An antibody against an Actinosynnema carrier domain, mutant by mutant

The starting design is an antibody Fv set against a carrier domain-containing protein from Actinosynnema. Its heavy chain lies across two helical stretches of the target, while its light chain reaches along one of them to the loop that follows.

Target: MTIQKITEDAAAERVALVWERALKVSPVAHDADFLSLGGNSLLLLSIITEVEDVFDVELDVDEVVEDLTVAGMARVVARTAG

Starting design: VH: EVQLEESGPELVRPGTSVKISCKASGYTSKYVTMGWVKQRPGHGFEWIGDIYFADGDTTNNEKFRGKAILTADTSSSTAYMQLSSLTSEDSAVYFCARDSQLLQPAEYWGQGTSVTVSS VL: DIVLTQAAFSNPVTLGASASISCRSSKSLQDSDGNTRFYWYLQKPGQSPQLLIYQVSKRASGAPDRFSGSGSGTDFTLRISRVEAEDVGVYYCAQLWDLTFTFGGGTKLEIK

A model of the two together, with the target as the first chain:
């Protein structure tokens, strides 16, 4: 099975679901701030680990923390997979 | 390809319990959700709940609280549902359904397990 | 507690004609950015359900291109162009809100 290149929009939809499970909040707006949703460093690590496995990528944590939103993380995912 | 194989048909008496299984093969991951769905003739589908393999966390339909208990064994990629205090209302086909790698819910379905509660 | 409502039977259709199946939600289905977690499944006689459409209008892998989905808010439609005998079965709409998955009652496709 070949992993297809993923768009930011498609990545954002999947990333949002990972956030929702970890934060136990649903739905999560793609521009909502992670900390405002009750996020902390342990939850962020959990989310990054799951996203890395789901998309088969290694995320640059420094890039992820520059914009701690679903959209921000999805952008890093799409850039890293591309 | 992901395939889900459920345990075989059950014929049971009222008041007893039954435990059915759903084993995933093909691509597996602990970061997936296995759900359970009840189908009775004329009643469509009712979502019972689901379980996340990574941590065993469940999301349950309140209607099935006390009726269904969901568990999972990540090492064998197998999910279980135990139904208790069986009545004729529990006679149904029970499907397991797993999300995809990209979390499209219920993308993969088992073949269904028929449970018949004989009165 | 979102309820999805479908008619139990489609209007009967001749083979090769188009069919439409409607689903109405008790609440407007929206997410944080306008994407909607809405799905269509087909259960053919004697088979397990199969996913046809996700996110309102996107076809799942293996779904024929004659299936299309549309809608927003509370009203959603599955359209089948050029109905074939193998399309016989029950079509279910479904939605995911607050990690809670719910199904419509199903619509049986009738062929004249």
């Amino acid at each position: 099975m070949t992993i297809q290149k993923i768009t930011e929009d498609a990545a954002a939809e999947r990333v949002a679901l990972v956030w929702e499970r970890a934060l136990k909040v649903s739905p999560v707006a793609h521009d909502a701030d992670f900390l405002s949703l009750g996020g902390n460093s342990l939850l962020l690590l959990s989310i990054i680990t799951e996203v890395e496995d789901v998309f088969d990528v290694e995320l640059d944590v420094d890039e992820v923390v520059e914009d701690l939103t679903v959209a921000g993380m999805a952008r890093v995912v799409a850039r890293t997979a591309g | 390809e992901v395939q889900l194989e459920e345990s075989g048909p059950e014929l049971v008496r009222p008041g007893t319990s039954v435990k059915i299984s759903c084993k995933a093969s093909g691509y597996t991951s602990k970061y997936v959700t296995m759900g359970w769905v009840k189908q009775r003739p004329g009643h469509g589908f009712e979502w019972i709940g689901d379980i996340y393999f990574a941590d065993g966390d469940t999301t349950n339909n309140e209607k099935f609280r006390g009726k269904a208990i969901l568990t999972a064994d990540t090492s064998s990629s197998t999910a279980y549902m135990q139904l208790s205090s069986l009545t004729s209302e529990d006679s149904a086909v029970y499907f397991c359904a797993r999300d995809s790698q990209l979390l499209q819910p219920a993308e993969y379905w088992g073949q269904g397990t028929s449970v018949t509660v004989s009165s | 507690d979102i309820v999805l409502t479908q008619a139990a039977f489609s209007n009967p259709v001749t083979l090769g004609a188009s069919a439409s199946i409607s689903c109405r939600s008790s609440k407007s289905l929206q997410d944080s950015d306008g994407n909607t977690r809405f799905y269509w499944y087909l259960q053919k006689p004697g088979q397990s359900p199969q996913l046809l459409i996700y996110q309102v209008s996107k076809r799942a892998s293996g779904a024929p291109d004659r299936f299309s989905g549309s809608g927003s808010g509370t009203d959603f439609t599955l359209r089948i162009s050029r109905v074939e005998a193998e399309d016989v079965g029950v079509y279910y709409c479904a939605q995911l809100w607050d990690l809670t998955f719910t199904f419509g009652g199903g619509t049986k496709l009738e062929i004249k």

Binder residues carry the prefix H: or L: for heavy or light chain, target residues have none, and numbering is sequential along each chain. On the helices, H:Y31 and H:Y52 meet E50, H:L103 rests against R14 and L17, and L:R37 pairs with E20. On the loop, H:D57 pairs with K24 and L:W97 covers P27.

Every structure and outcome here comes from a prediction model, and no binding has been measured. Each mutant is built on the running best and compared with it.

1. What does H:L102N do in CDR-H3? Result: predicted binding is essentially unchanged, and the mutation is not kept. The leucine only grazes R14 and F55, and the asparagine grazes R14, so there seems to be little to lose.

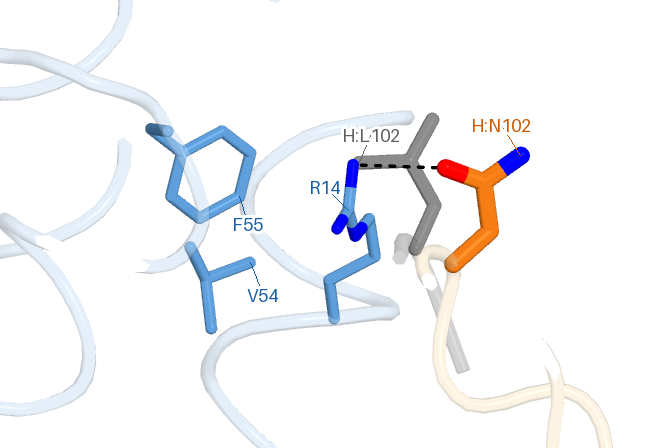
H:L102N near R14, V54 and F55, with the old side chain gray, the new one orange and target residues blue. Each close-up shows one of several predicted models, with close polar atoms joined by dashes; a bond that most other predictions lack is treated as absent in the text.

2. What about H:L102P together with L:L99N in CDR-L3? Result: the mutant ranks lower. Both leucines sit at the fringe of the interface, L:L99 beside E20 and S26, and the mutant cannot be placed reliably. Proline may constrain CDR-H3, but either mutation could be responsible.

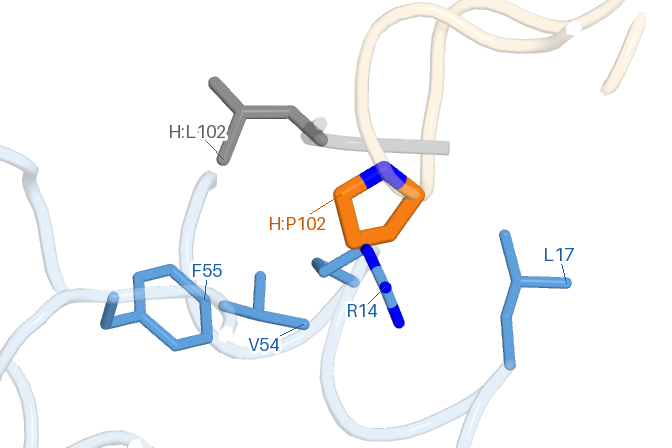
H:L102P overlaid on the earlier pose, with R14, L17, V54 and F55.

3. How does H:L102R fare with L:D33N in CDR-L1? Result: predicted binding is improved, and this becomes the running best. The arginine lies along L17 and V18 and forms a salt bridge with E50, despite the nearby positive charge of R21. Where the aspartate simply leaned on H30, L:N33 hydrogen-bonds to it and to the backbone at V28 and H30, plausibly because an amide can donate hydrogen bonds. H:D50 and H:T59 also engage R21. The gain belongs to the pair.

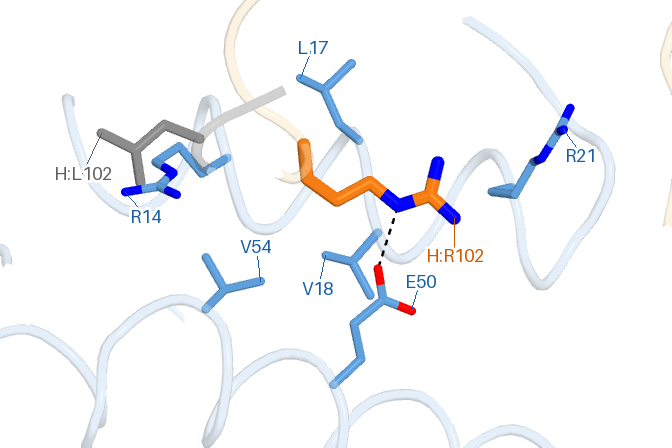
H:L102R in the new pose, with R14, L17, V18, R21, E50 and V54.

4. What happens with H:I51M in CDR-H2 and L:R37G in CDR-L1? Result: the calculation strongly disfavors the pair, and no dependable pose emerges. H:I51 hardly reaches R21, whereas L:R37 holds a salt bridge to E20 that glycine cannot make. That makes the arginine the likelier cause, though this mutant does not separate the two.

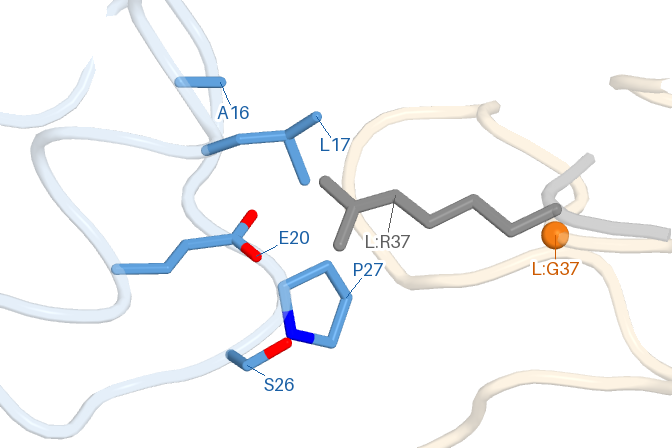
L:R37G overlaid on the earlier pose, with L17, E20 and P27.

5. What is the effect of L:D31T in CDR-L1? Result: it is computed to be unfavorable. The aspartate rests against P27, while the threonine makes no lasting contact. H:R102 also loses its packing on L17 and V18, which suggests that the whole binder shifts.

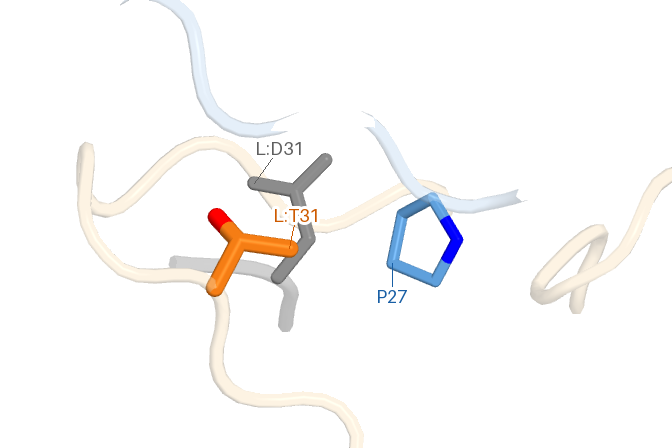
L:D31T beside P27.

6. How do H:Q101I and H:R102W compare with the polar residues they replace? Result: the pair is predicted to be harmless but no better, and is not kept. Isoleucine retains the backbone hydrogen bond to R14 and the contact with V54, losing the bond to D53. Tryptophan gives up L17, V18 and the E50 salt bridge to lie against M1, R14 and F55. Meanwhile H:Y31 picks up D53 and V54, so the new contacts may offset the old.

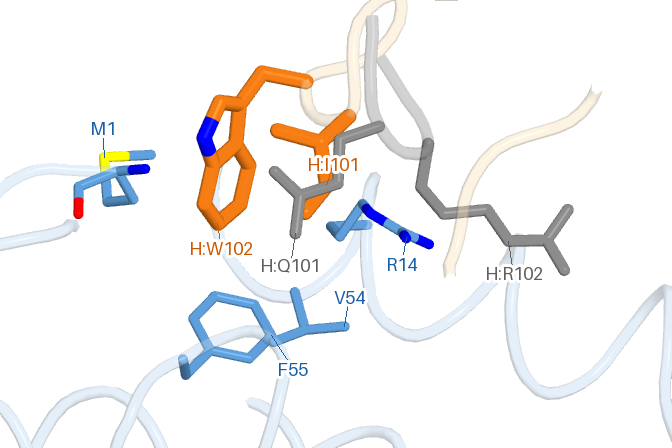
H:Q101I and H:R102W in the new pose, with M1, R14, V54 and F55.

7. What follows from H:Q101R plus L:N33S? Result: the mutant ranks far lower, with its position on the target uncertain. The glutamine bonds to R14 and D53, and the asparagine to V28 and H30. An arginine might be repelled by R14 and a serine might fall short of the loop, but their effects cannot be told apart.

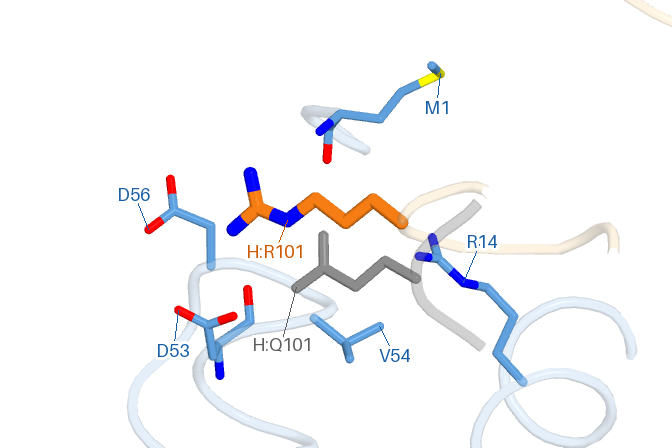
H:Q101R overlaid on the earlier pose, with R14, D53, V54 and D56.

8. And L:R37Q on its own? Result: predicted binding is sharply reduced, and the model finds no convincing pose. Glutamine is polar but neutral, so it cannot form the salt bridge with E20. Arginine's charge, its reach or both appear to matter.

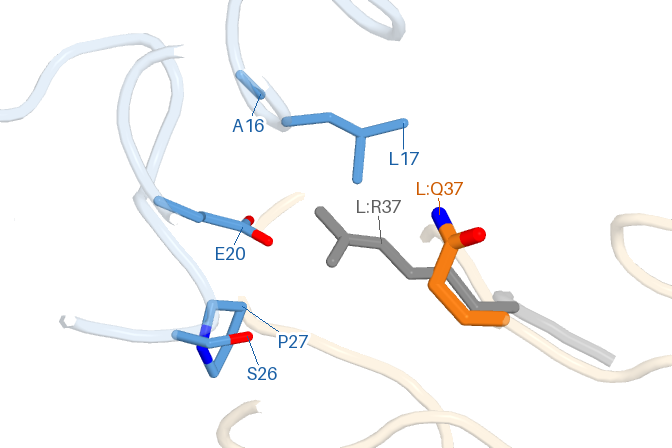
L:R37Q with A16, L17, E20, S26 and P27.

9. What does the charge reversal H:D57K do in CDR-H2? Result: it is predicted to be harmful. The salt bridge with K24 gives way to a glancing contact, as expected when one lysine faces another. H:D99 takes up R21 as H:D50 and H:T59 release it, apparently without making up the loss.

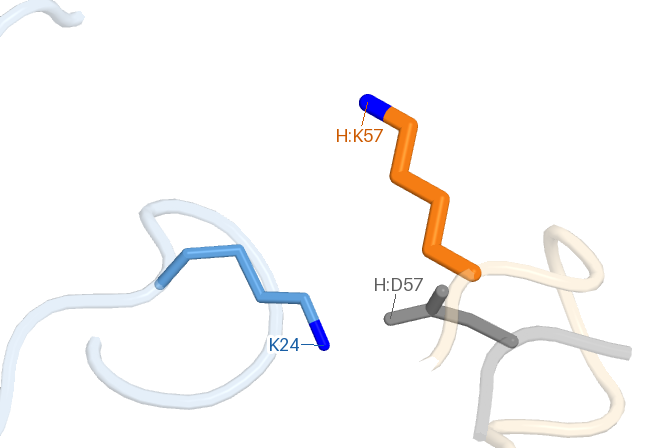
H:D57K beside K24.

10. Where do two leucines, H:R102L and L:D31L, leave the design? Result: it ranks lower. Returning to leucine at H:102 gives up L17, V18 and E50 for a faint touch on I6. L:L31 still meets P27, but L:N33 loses its bond to the V28 backbone. Either mutation could contribute.

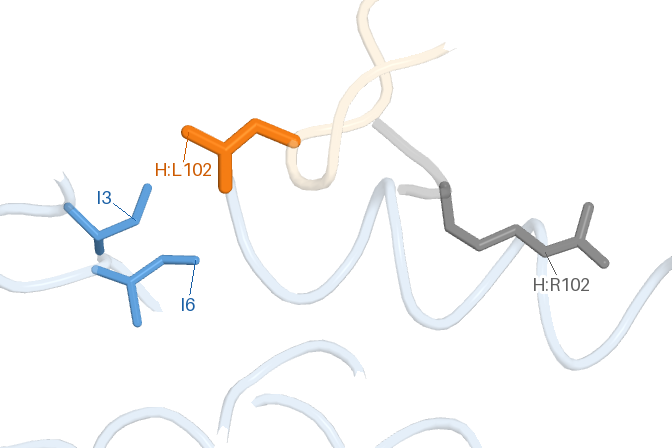
H:R102L in the new pose, with I3 and I6.

11. What comes of L:D98G in CDR-L3? Result: it is computed to be highly favorable and joins the running best. The aspartate only brushes S26, and the glycine brushes S26 and P27. Farther off, H:Y31 gains packing on T49 and H:Y52 on E50, while L:D31 comes near the like-charged E13. Removing the side chain may let the binder settle closer, though the local contacts alone do not explain so large a gain.

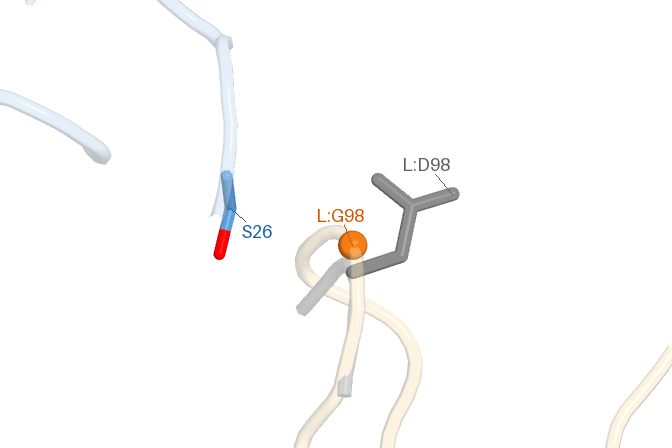
L:D98G beside S26.

12. Does L:F38L, at the end of CDR-L1, make a difference? Result: the mutant ranks higher and becomes the running best. Neither side chain keeps contact with the target, but L:G98 gains a backbone-to-backbone hydrogen bond with S26. The effect is presumably indirect, with the smaller residue letting CDR-L3 adjust.

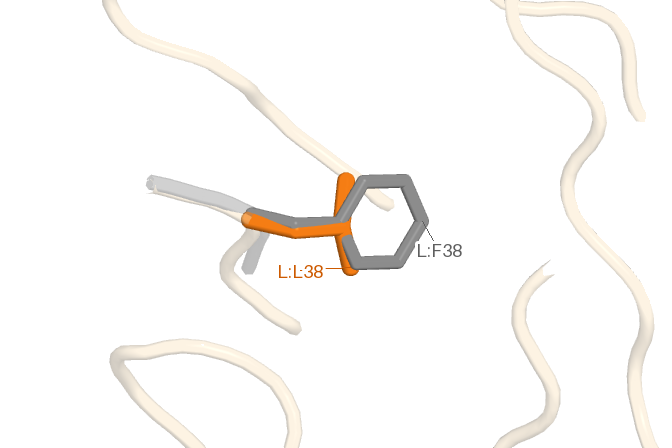
L:F38L, with no target residue close enough to draw.

13. With L:D31 now near E13, what does L:D31I do? Result: it is strongly disfavored by the calculation. Isoleucine removes the like-charge pairing and still touches P27. However, L:N33 trades its V28 bond for other loop contacts, and H:T58 loses a backbone bond to K24. The aspartate may help position CDR-L1.

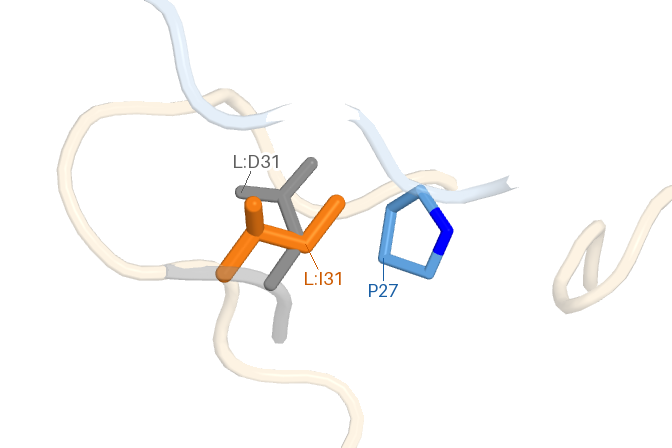
L:D31I beside P27.

14. What about its neighbor, with L:Q30V? Result: predicted binding is about the same, and the mutation is left behind. Neither residue holds any steady contact with the target, which probably explains the tolerance.

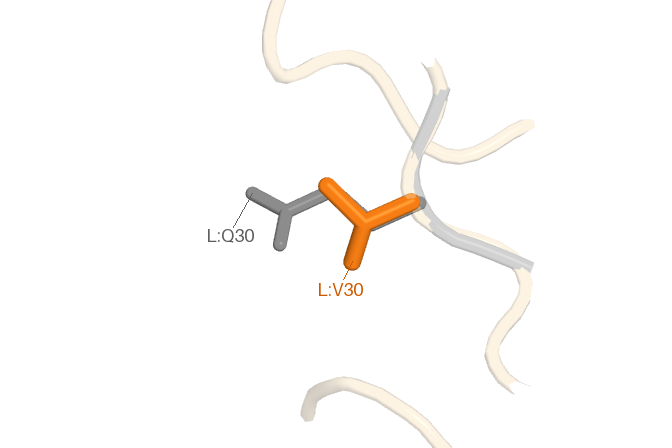
L:Q30V, with no target residue close enough to draw.

15. How does L:L96N play out in CDR-L3? Result: predicted binding is reduced. The leucine skims L17 and the asparagine skims S26. The larger change is at E13, which loses L:N35 and L:R37 and takes L:Q55 and L:K58 instead. The leucine may support the original arrangement.

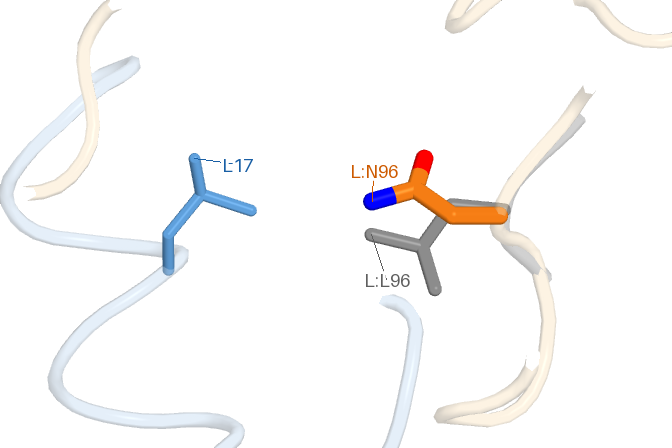
L:L96N near L17.

16. What does L:D31T do now that L:G98 and L:L38 are present? Result: the mutant ranks much lower. Threonine keeps the P27 contact this time, yet the heavy chain loses its packing through H:Y31 on T49 and H:Y52 on E50, along with the H:T58 bond to K24. New bonds to R21 and D53 do not seem to compensate. Merely touching P27 is apparently not enough.

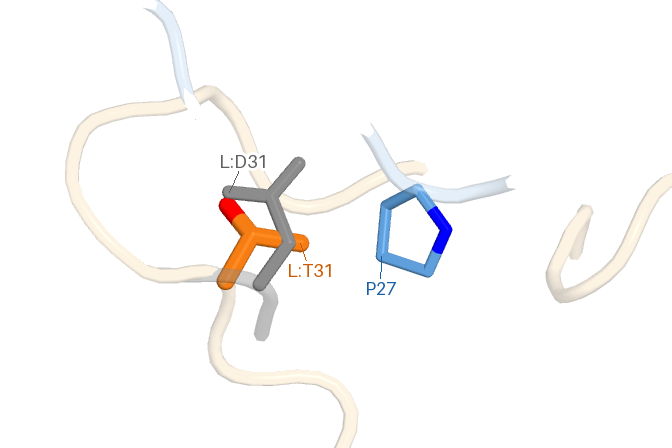
L:D31T next to P27.

17. What if L:L96N is combined with H:Q104N in CDR-H3? Result: the combination is predicted to be very harmful. Neither residue at H:104 stays in touch with the target, and L:N96 again swaps L17 for S26. L:N35 loses E13 and H:R102 loses R14. The drop exceeds that of L:L96N alone, hinting that H:Q104 helps shape its loop.

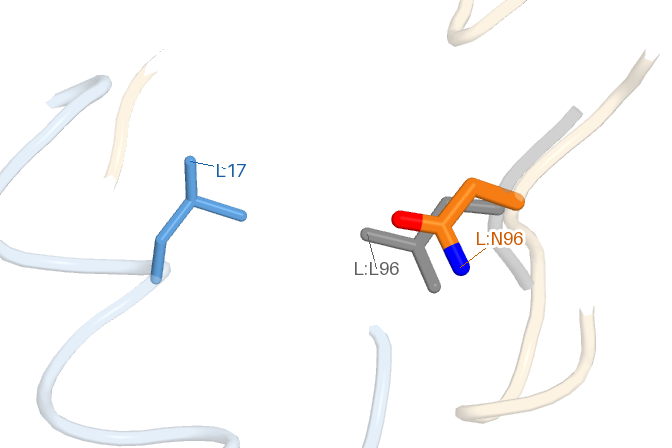
L:L96N, from the double mutant, near L17.

18. What is the outcome of L:R37V? Result: it is computed to be very unfavorable, and no trustworthy pose is found. In the running best, the arginine forms salt bridges with both E13 and E20 and lies against L17. A short, uncharged valine can make neither bridge.

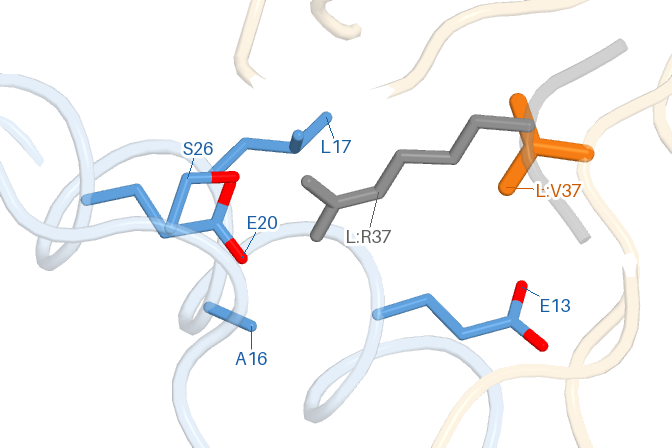
L:R37V with E13, A16, L17, E20 and S26.

The best design overall is mutant 12, which carries H:L102R, L:D33N, L:D98G and L:F38L. It ranks far higher than the start, and its interface is predicted with confidence.

Final design: VH: EVQLEESGPELVRPGTSVKISCKASGYTSKYVTMGWVKQRPGHGFEWIGDIYFADGDTTNNEKFRGKAILTADTSSSTAYMQLSSLTSEDSAVYFCARDSQRLQPAEYWGQGTSVTVSS VL: DIVLTQAAFSNPVTLGASASISCRSSKSLQDSNGNTRLYWYLQKPGQSPQLLIYQVSKRASGAPDRFSGSGSGTDFTLRISRVEAEDVGVYYCAQLWGLTFTFGGGTKLEIK

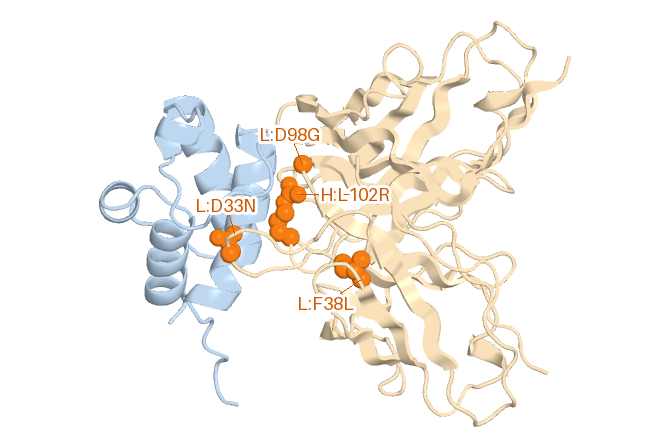
The final complex, with the target pale blue, the binder pale orange and the side chains that differ from the start as orange spheres.

So what does this target want? On the helices, the predictions favor arginine at L:37, reaching E13 and E20, with H:Y31 and H:Y52 against the E50 surface. H:Q101 and H:R102 span R14, L17, V18, E50 and D53, although an isoleucine and tryptophan pair does about as well where tested.

Along the loop, they favor an acid at H:57 facing K24 and glycine at L:98, whose backbone meets S26. Asparagine at L:33 bonds to V28 and H30, though it is only introduced alongside H:R102. Positions with little or no contact matter too, with leucine preferred at L:38 and L:96.

The calculations argue against a shorter, neutral residue at L:37, a positive charge at H:57, and threonine or a hydrophobic residue at L:31. Aspartate is preferred there over every replacement tried, even with E13 close by.